User: An exposed tryptophan on a helix marks this site on the target, a DUF5071 domain-containing protein. The binder is a nanobody, numbered sequentially along its chain rather than by an antibody scheme.

Target: MTQEAVSRLCRIVPVLSDQLGPAQLDAAVRLLDALVHPLSSDDIRALMRLLPREGDLAHGLNWTILHAIEASPDWPLWDTLEDRESERVRIFLVRLANDGCHPPWERGEG

Starting nanobody: QVQLQESGGGLVQAGGSLRLSCAASGNTSGIHWMGWYRQAPGKEREFVAAIENRGDTGYADSVKGRFTISRDNAKNTVYLQMNSLKPEDTAVYYCASSGLKYWGQGTQVTVSS

Co-folded model of the target and the binder:
């Protein structure tokens, strides 16, 4: 179950982008400010789907979402990080590795 | 409450350089990223560059290779080094932070041909 602010964000657009109109951007800013922390695993999964596509920053809101996800005690959710072709996945993995956190499929190699 | 103060704007000839600064003050503990946006007369505000708390950066395509954003964590200050300036870069440059919640007053950059 996702929190109401996350559900409302998902109804604005299928994905956040630099192409948001001023009213959509203002609504997204207010909803992101209203998030209840820490995010649940369901909240994280929904917000991961809203992250902008490669080369897009959603006016900087990509980092607002990234930082909120990283602050959750449920993070990392390794099953969300399997597609290395995704720029967003690669960014999370580099940041986790810098913190000494490695995916289970990379551990235990003999 | 967060206050953002831009400085470093001015008049410069095409091909020249300027360095903008944005100093954050007040309750800055919740600032995780800061960015620069610009608005030319009669146009919508557009993203220029941003930097987040671990040093990752993003740039608009129109400025890549010419502008560099950096951060001085000790001073809570972000810098925008603008090289190879073009008349199209003329705009009021605004600093923003914390999910676009806080904005500076803007600093004018004018690039003459």
């Amino acid at each position: 179950m996702t929190q109401e602010a996350v559900s409302r964000l998902c109804r604005i657009v299928p994905v956040l982008s630099d192409q948001l109109g001023p009213a959509q951007l203002d609504a997204a800013v207010r909803l992101l400010d209203a998030l209840v922390h820490p995010l649940s695993s369901d909240d994280i999964r929904a917000l991961m789907r809203l992250l902008p596509r490669e080369g897009d920053l959603a006016h900087g809101l990509n980092w607002t979402i990234l930082h909120a996800i990283e602050a959750s005690p449920d993070w990392p959710l390794w099953d969300t990080l399997e597609d290395r072709e995704s720029e967003r996945v690669r960014i999370f993995l580099v940041r986790l590795a810098n913190d000494g956190c490695h995916p289970p499929w990379e551990r235990g190699e003999g | 409450q967060v206050q953002l103060q831009e400085s470093g704007g001015g008049l410069v000839q095409a091909g020249g350089s300027l360095r903008l600064s944005c100093a954050a003050s007040g309750n800055t503990s919740g600032i995780h990223w800061m960015g620069w946006y610009r608005q030319a007369p009669g146009k919508e505000r557009e993203f220029v560059a941003a930097i987040e708390n671990r040093g990752d950066t993003g740039y608009a395509d129109s400025v890549k290779g010419r502008f560099t954003i950096s951060r001085d964590n000790a001073k809570n200050t972000v810098y925008l080094q603008m090289n190879s300036l073009k008349p199209e870069d003329t705009a009021v440059y605004y600093c923003a932070s914390s999910g676009l919640k806080y904005w500076g007053q803007g600093t004018q950059v004018t690039v003459s041909s």

How should I read the trials?

Model: Every structure and binding outcome here is computed, and none has been checked by experiment. Each trial makes one or more replacements in the parent, the best design so far, and is judged against it.

User: The first trial is D to L at position 56, in CDR2, where the aspartate forms a salt bridge with target R95. Is the variant a stronger binder than the parent?

Model: Yes, it is predicted to be stronger. The leucine gives up the salt bridge and rests against target W63. Covering that aromatic ring is probably worth more than an exposed charge pair. L56 is carried forward.

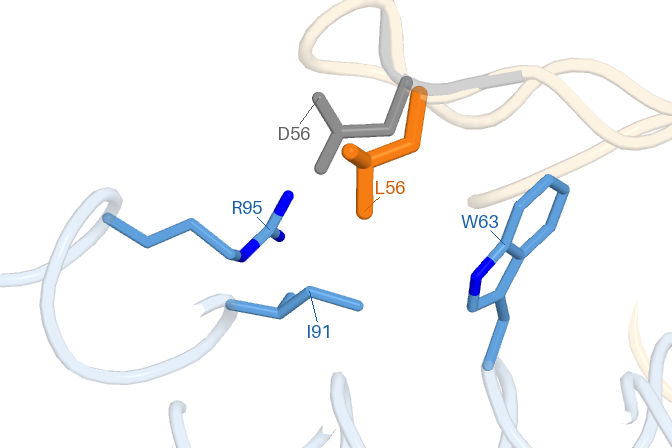
D to L at position 56 near target W63, I91 and R95, with the old side chain gray, the new one orange and target residues blue. Only one of the repeated predictions is pictured each time, with dashes for its possible hydrogen bonds; some don't hold up in repeat predictions, and the text doesn't count them.

User: Take N to T at position 53, a CDR2 residue that grazes target H67 and R95. Does this variant outperform the parent at binding?

Model: No, it is predicted to underperform. Threonine still brushes target H67 but no longer reaches R95. Such faint contacts explain little, though a branched side chain may suit this parent's loop less well. N53 stays.

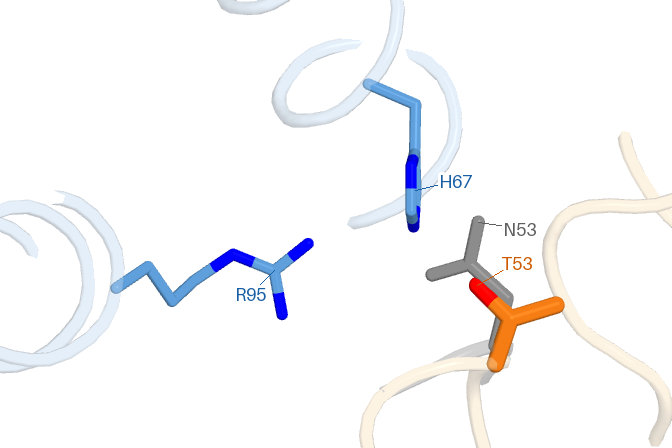
N to T at position 53, with target H67 and R95.

User: Rate R to D at position 54, in CDR2. The arginine forms a salt bridge with target D99 and lies along target R95 despite their like charges, hydrogen bonding to its backbone.

Model: Very harmful, most likely, and the variant has no reliable modelled placement. Aspartate is probably too short to replace those contacts, and it could repel target D99. The parent stands.

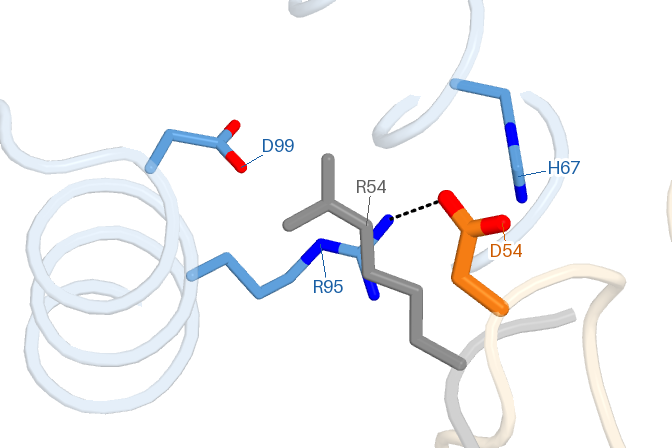
R to D at position 54, with target H67, R95 and D99.

User: In CDR3, L to F at position 100 replaces a leucine nestled against target V29 and L61. Is this a stronger binder than the parent?

Model: No, it is predicted to be weaker. Phenylalanine keeps those neighbors and adds target H59, while binder H32 and E52 gain contacts with target H67. However, the backbone of binder G99 loses its hydrogen bond to target T64. The larger ring may shift the loop, so L100 stays.

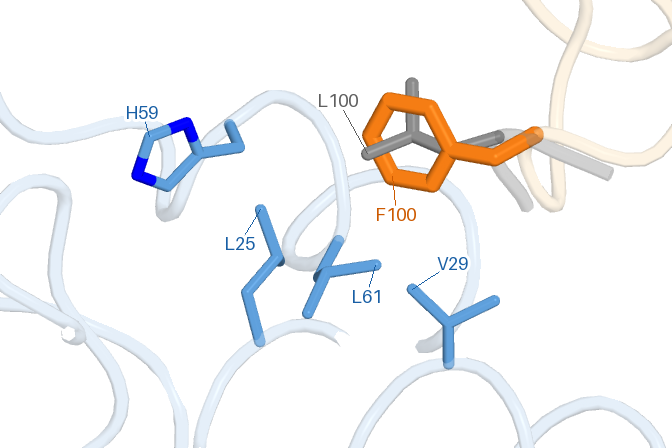
L to F at position 100, with target L25, V29, H59 and L61.

User: K to R at position 101 changes a CDR3 lysine that lies against target D33 in a salt bridge. Does the variant outperform the parent?

Model: No, it underperforms in the prediction, and K101 stays. Arginine makes the same kinds of contact with target D33, so the contacts don't explain the drop.

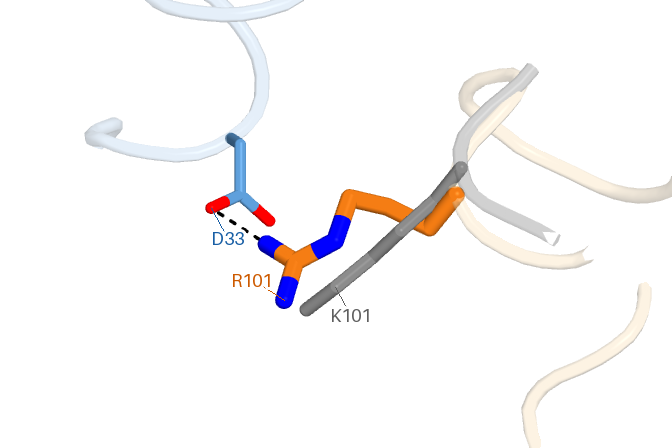
K to R at position 101, with target D33.

User: Rate these together: H to D at position 32, W to I at position 33 and L to I at position 56. In CDR1, the histidine leans on target H67, while the tryptophan touches target G60, W63 and H67 and hydrogen bonds to T64 and the G60 backbone. The leucine meets target W63.

Model: The set is expected to be very harmful, with no dependable binding arrangement, and is dropped. Losing the broad tryptophan ring is a plausible cause, but this trial cannot separate the replacements.

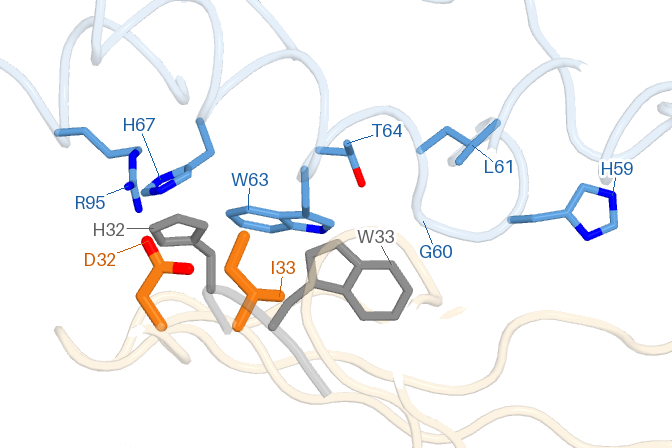
W to I at position 33 and H to D at position 32, with target G60, W63, T64 and H67.

User: L to Y at position 56 replaces the leucine resting on target W63. Is the variant a stronger binder than the parent?

Model: No, it is predicted to be far weaker. Tyrosine also rests on target W63, so that contact alone doesn't account for it. Its longer ring and polar hydroxyl may fit poorly where leucine is comfortable. L56 stays.

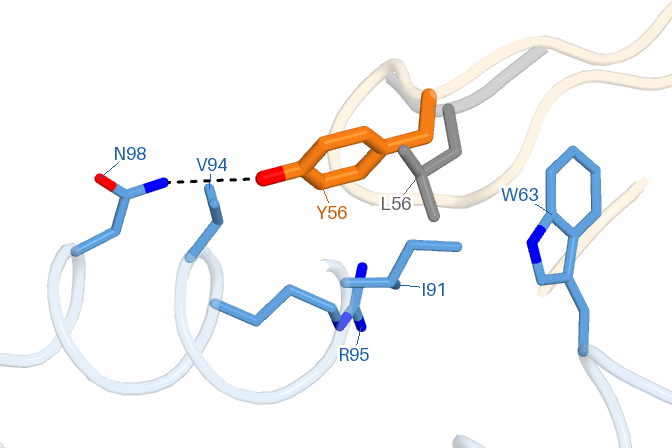
L to Y at position 56, with target W63, I91, V94 and R95.

User: H to N at position 32 changes the histidine leaning on target H67. Does this variant outperform the parent?

Model: Yes, it is predicted to outperform. Asparagine keeps the contact with target H67, and neighboring binder W33 now also reaches target L61. A smaller side chain may give the tryptophan room to settle. N32 is carried forward.

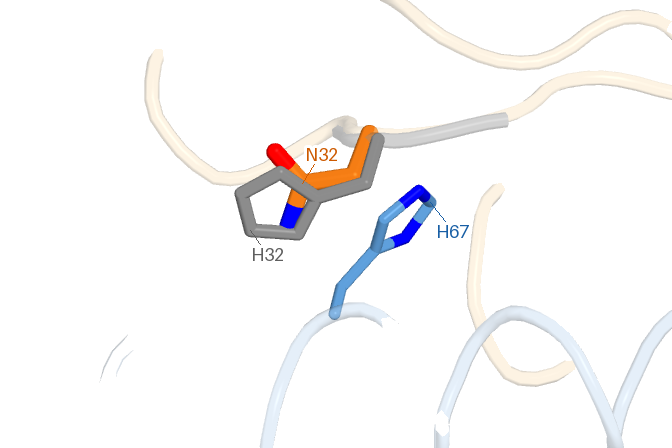
H to N at position 32, with target H67.

User: Rate G to S at position 30, N to S at position 53 and S to N at position 98 together. The CDR1 glycine has no consistent target contact, the asparagine grazes target H67 and R95, and the CDR3 serine brushes target T64.

Model: Harmful, most likely, by the prediction. Of the new residues, only S53 keeps even a faint contact, with target H67, and binder W33 loses its packing against target L61 and H67. The set may disturb the tryptophan indirectly, though no single replacement can be blamed. The parent stands.

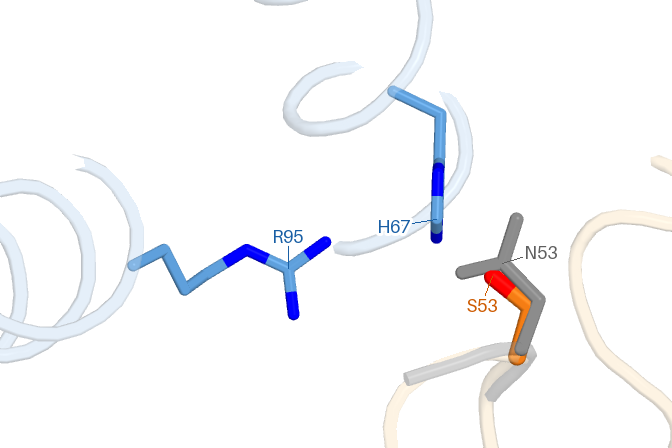
N to S at position 53, with target H67 and R95.

User: R to D at position 54 comes up again, now alongside binder N32. The arginine still bonds to the backbone of target R95 and pairs with target D99. Is this variant stronger than the parent?

Model: No, it is predicted to be far weaker, again without a trustworthy placement. The same result in both parents suggests that arginine's reach and positive charge matter. R54 stays.

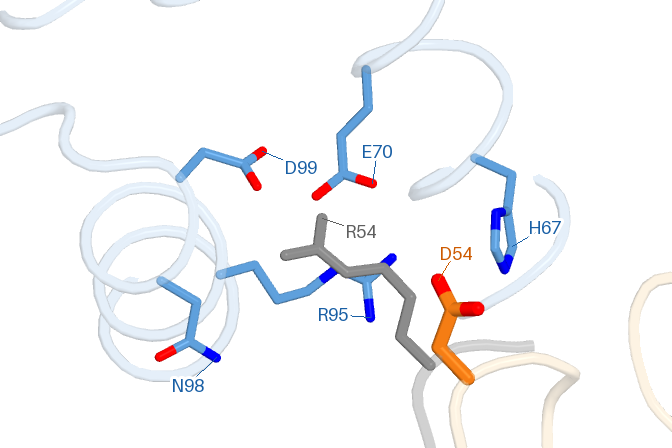
R to D at position 54, with target E70, R95, N98 and D99.

User: Now come N to L at position 32, N to T at position 53 and S to G at position 98. Binder N32 lies against target H67, binder N53 skims target H67 and R95, and binder S98 brushes target T64. Does the combination outperform the parent?

Model: Yes, it is predicted to outperform, and all three are carried forward. The leucine sits against target H67, the threonine grazes it, and the glycine makes no lasting contact. Hydrogen bonds from binder W33 to the target G60 backbone and from the binder G99 backbone to target T64 are lost, so the contacts don't explain the gain. Leucine may cover the histidine ring better, or glycine may relax CDR3, but neither is tested alone. Threonine by itself fares worse in an earlier parent, so its cost is either outweighed here or dependent on its neighbors.

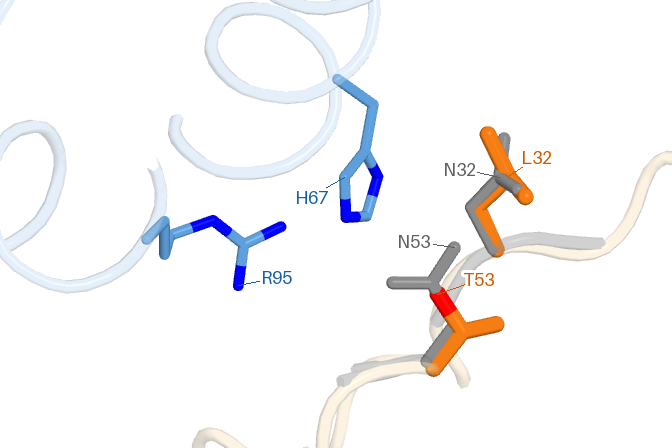
N to L at position 32 and N to T at position 53, with target H67 and R95.

User: Rate W to A at position 33. The tryptophan touches target G60, L61, W63 and H67 and hydrogen bonds to target T64.

Model: Very harmful, most likely, as no convincing complex is predicted. Alanine's methyl group can neither span that surface nor supply the hydrogen bond, which suggests that binder W33 is a central anchor. It stays.

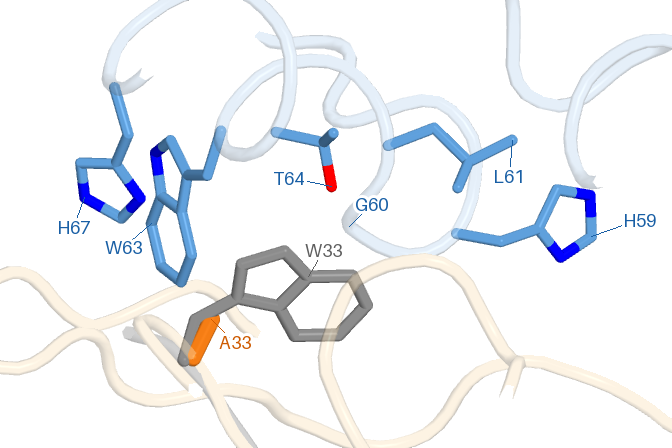
W to A at position 33, laid onto the parent's pose, with target G60, L61, W63, T64 and H67.

User: G to N at position 58 changes a CDR2 glycine in faint contact with target L57 and W63. Is the variant stronger than the parent?

Model: No, it is predicted to be far weaker, and its position on the target is uncertain. The surfaces may approach too closely for an asparagine, or the backbone may need glycine's flexibility. G58 stays.

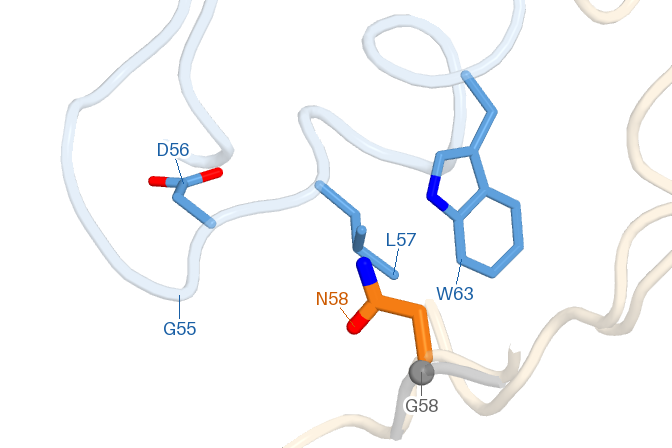
G to N at position 58, laid onto the parent's pose, with target G55, D56, L57 and W63.

User: E to W at position 52 replaces a CDR2 glutamate that lies against target W63 and H67, hydrogen bonds to that histidine and forms a salt bridge with target R95. Does the variant outperform the parent?

Model: No, it is predicted to underperform by a wide margin, with no reliable docked arrangement. Tryptophan cannot make the salt bridge and probably crowds the space between those target side chains. E52 stays.

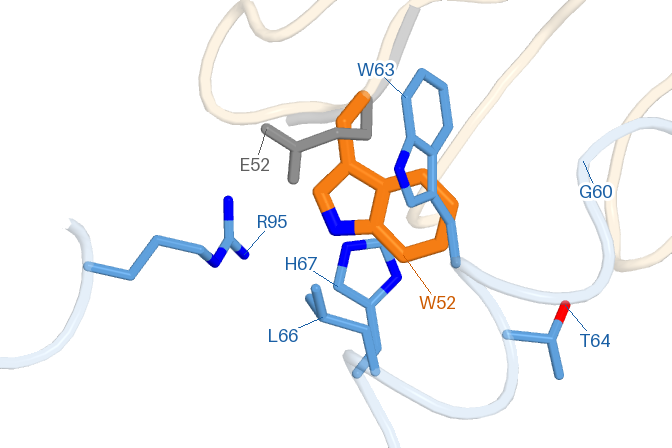
E to W at position 52, laid onto the parent's pose, with target W63, H67 and R95.

User: Rate G to D at position 99, where the CDR3 glycine lightly touches target V29, L61 and T64.

Model: It is expected to be very harmful, although the aspartate presses against target T64 and hydrogen bonds to it. Stripping water from a charge beside a nonpolar patch probably costs more than that bond returns. Binder G99 stays.

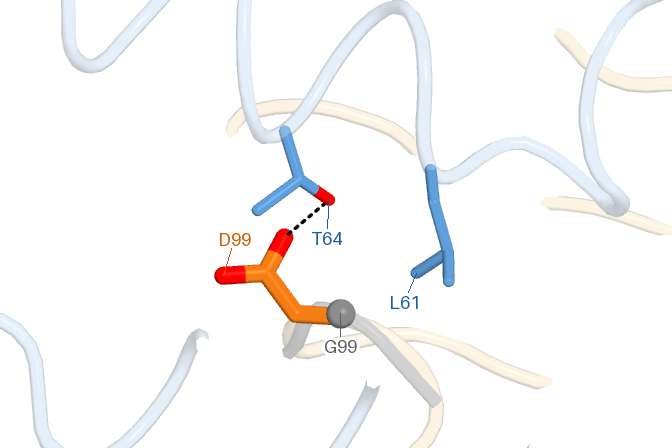
G to D at position 99, with target L61 and T64.

User: T to M at position 57 changes a CDR2 threonine that just reaches target W63. Is this a stronger binder than the parent?

Model: No, it is predicted to be about equivalent. Methionine also only skims target W63, so its extra length probably points away from the interface. The parent keeps T57.

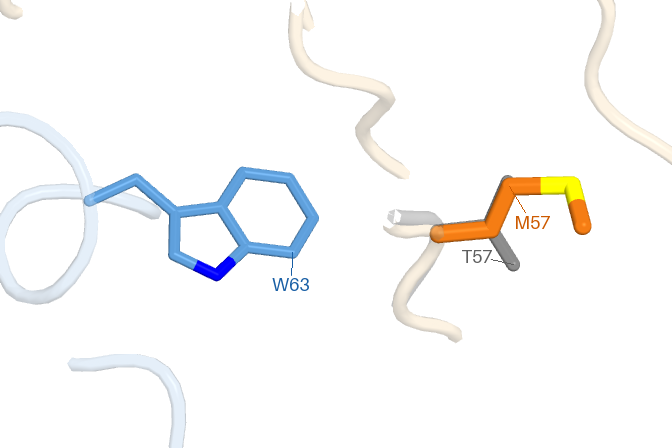
T to M at position 57, with target W63.

User: I to T at position 51, also in CDR2, replaces an isoleucine in slight contact with target W63. Does it outperform the parent?

Model: No, they are predicted to perform alike. Threonine keeps the slight contact, and binder W33 regains its hydrogen bond to the target G60 backbone without evident benefit. This side chain probably contributes little to the interface. I51 stays.

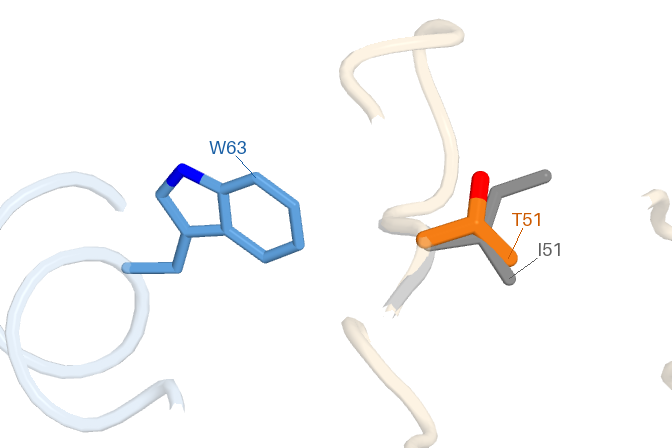
I to T at position 51, with target W63.

User: Rate L to F at position 32, where the leucine sits against target H67.

Model: Harmful, most likely, according to the prediction. Phenylalanine still meets target H67, but binder W33 loses its own contact with that histidine while regaining the bond to the target G60 backbone. A ring here may crowd the tryptophan, which also fits asparagine's advantage over histidine. L32 stays.

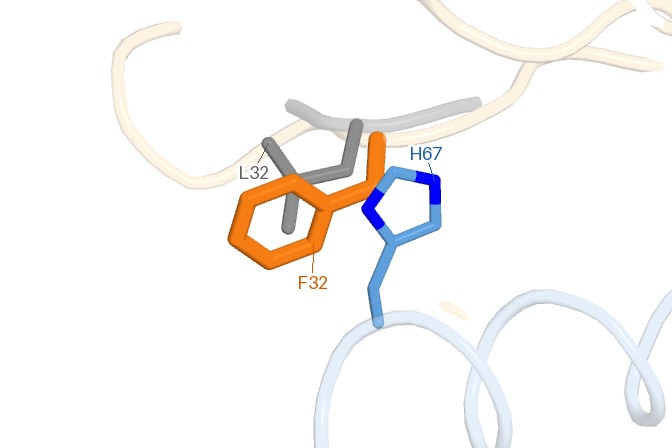
L to F at position 32, with target H67.

User: Which design comes out best overall?

Model: It is the one from the eleventh trial: QVQLQESGGGLVQAGGSLRLSCAASGNTSGILWMGWYRQAPGKEREFVAAIETRGLTGYADSVKGRFTISRDNAKNTVYLQMNSLKPEDTAVYYCASGGLKYWGQGTQVTVSS

Relative to the start, it carries H to L at position 32, N to T at position 53, D to L at position 56 and S to G at position 98. It is predicted to bind far better than the starting nanobody, and its interface is modelled with confidence.

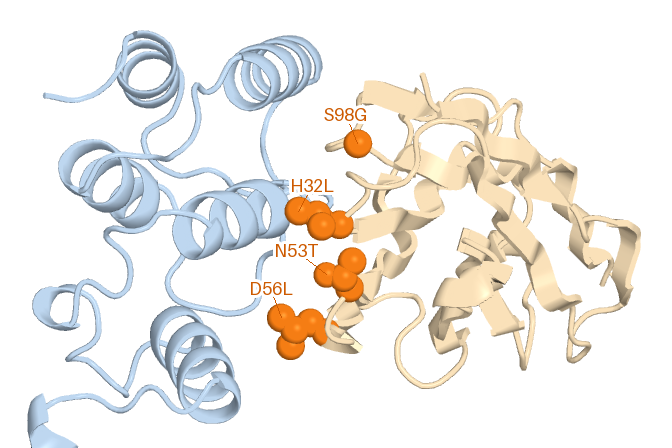
The final complex, with the target pale blue, the binder pale orange and side chains that differ from the start as orange spheres.

User: What does this target want from a binder?

Model: The predictions favor a tryptophan at binder position 33, spread across target G60, L61, W63 and H67 and hydrogen bonded to target T64. Around it they favor complementary charges: binder E52 with target R95, binder R54 with target D99, and lysine rather than arginine at binder position 101 with target D33.

Medium-sized nonpolar side chains suit the remaining patches, with binder L56 on target W63 and R95, binder L100 on target V29 and L61, and binder L32 on target H67, although that last leucine is introduced only in combination. In the framework, binder Y37 meets target H59 and binder F47 meets target L57 and H59. Neither is varied, nor is binder A50, which lies against target W63.

The predictions disfavor aromatic rings at binder positions 32, 52, 56 and 100, a small residue at 33, a negative charge at 54, and swapping the glycines at 58 and 99 for asparagine and aspartate, respectively. Fit appears to matter more than added contacts, since a variant can gain a hydrogen bond and still be predicted to bind worse.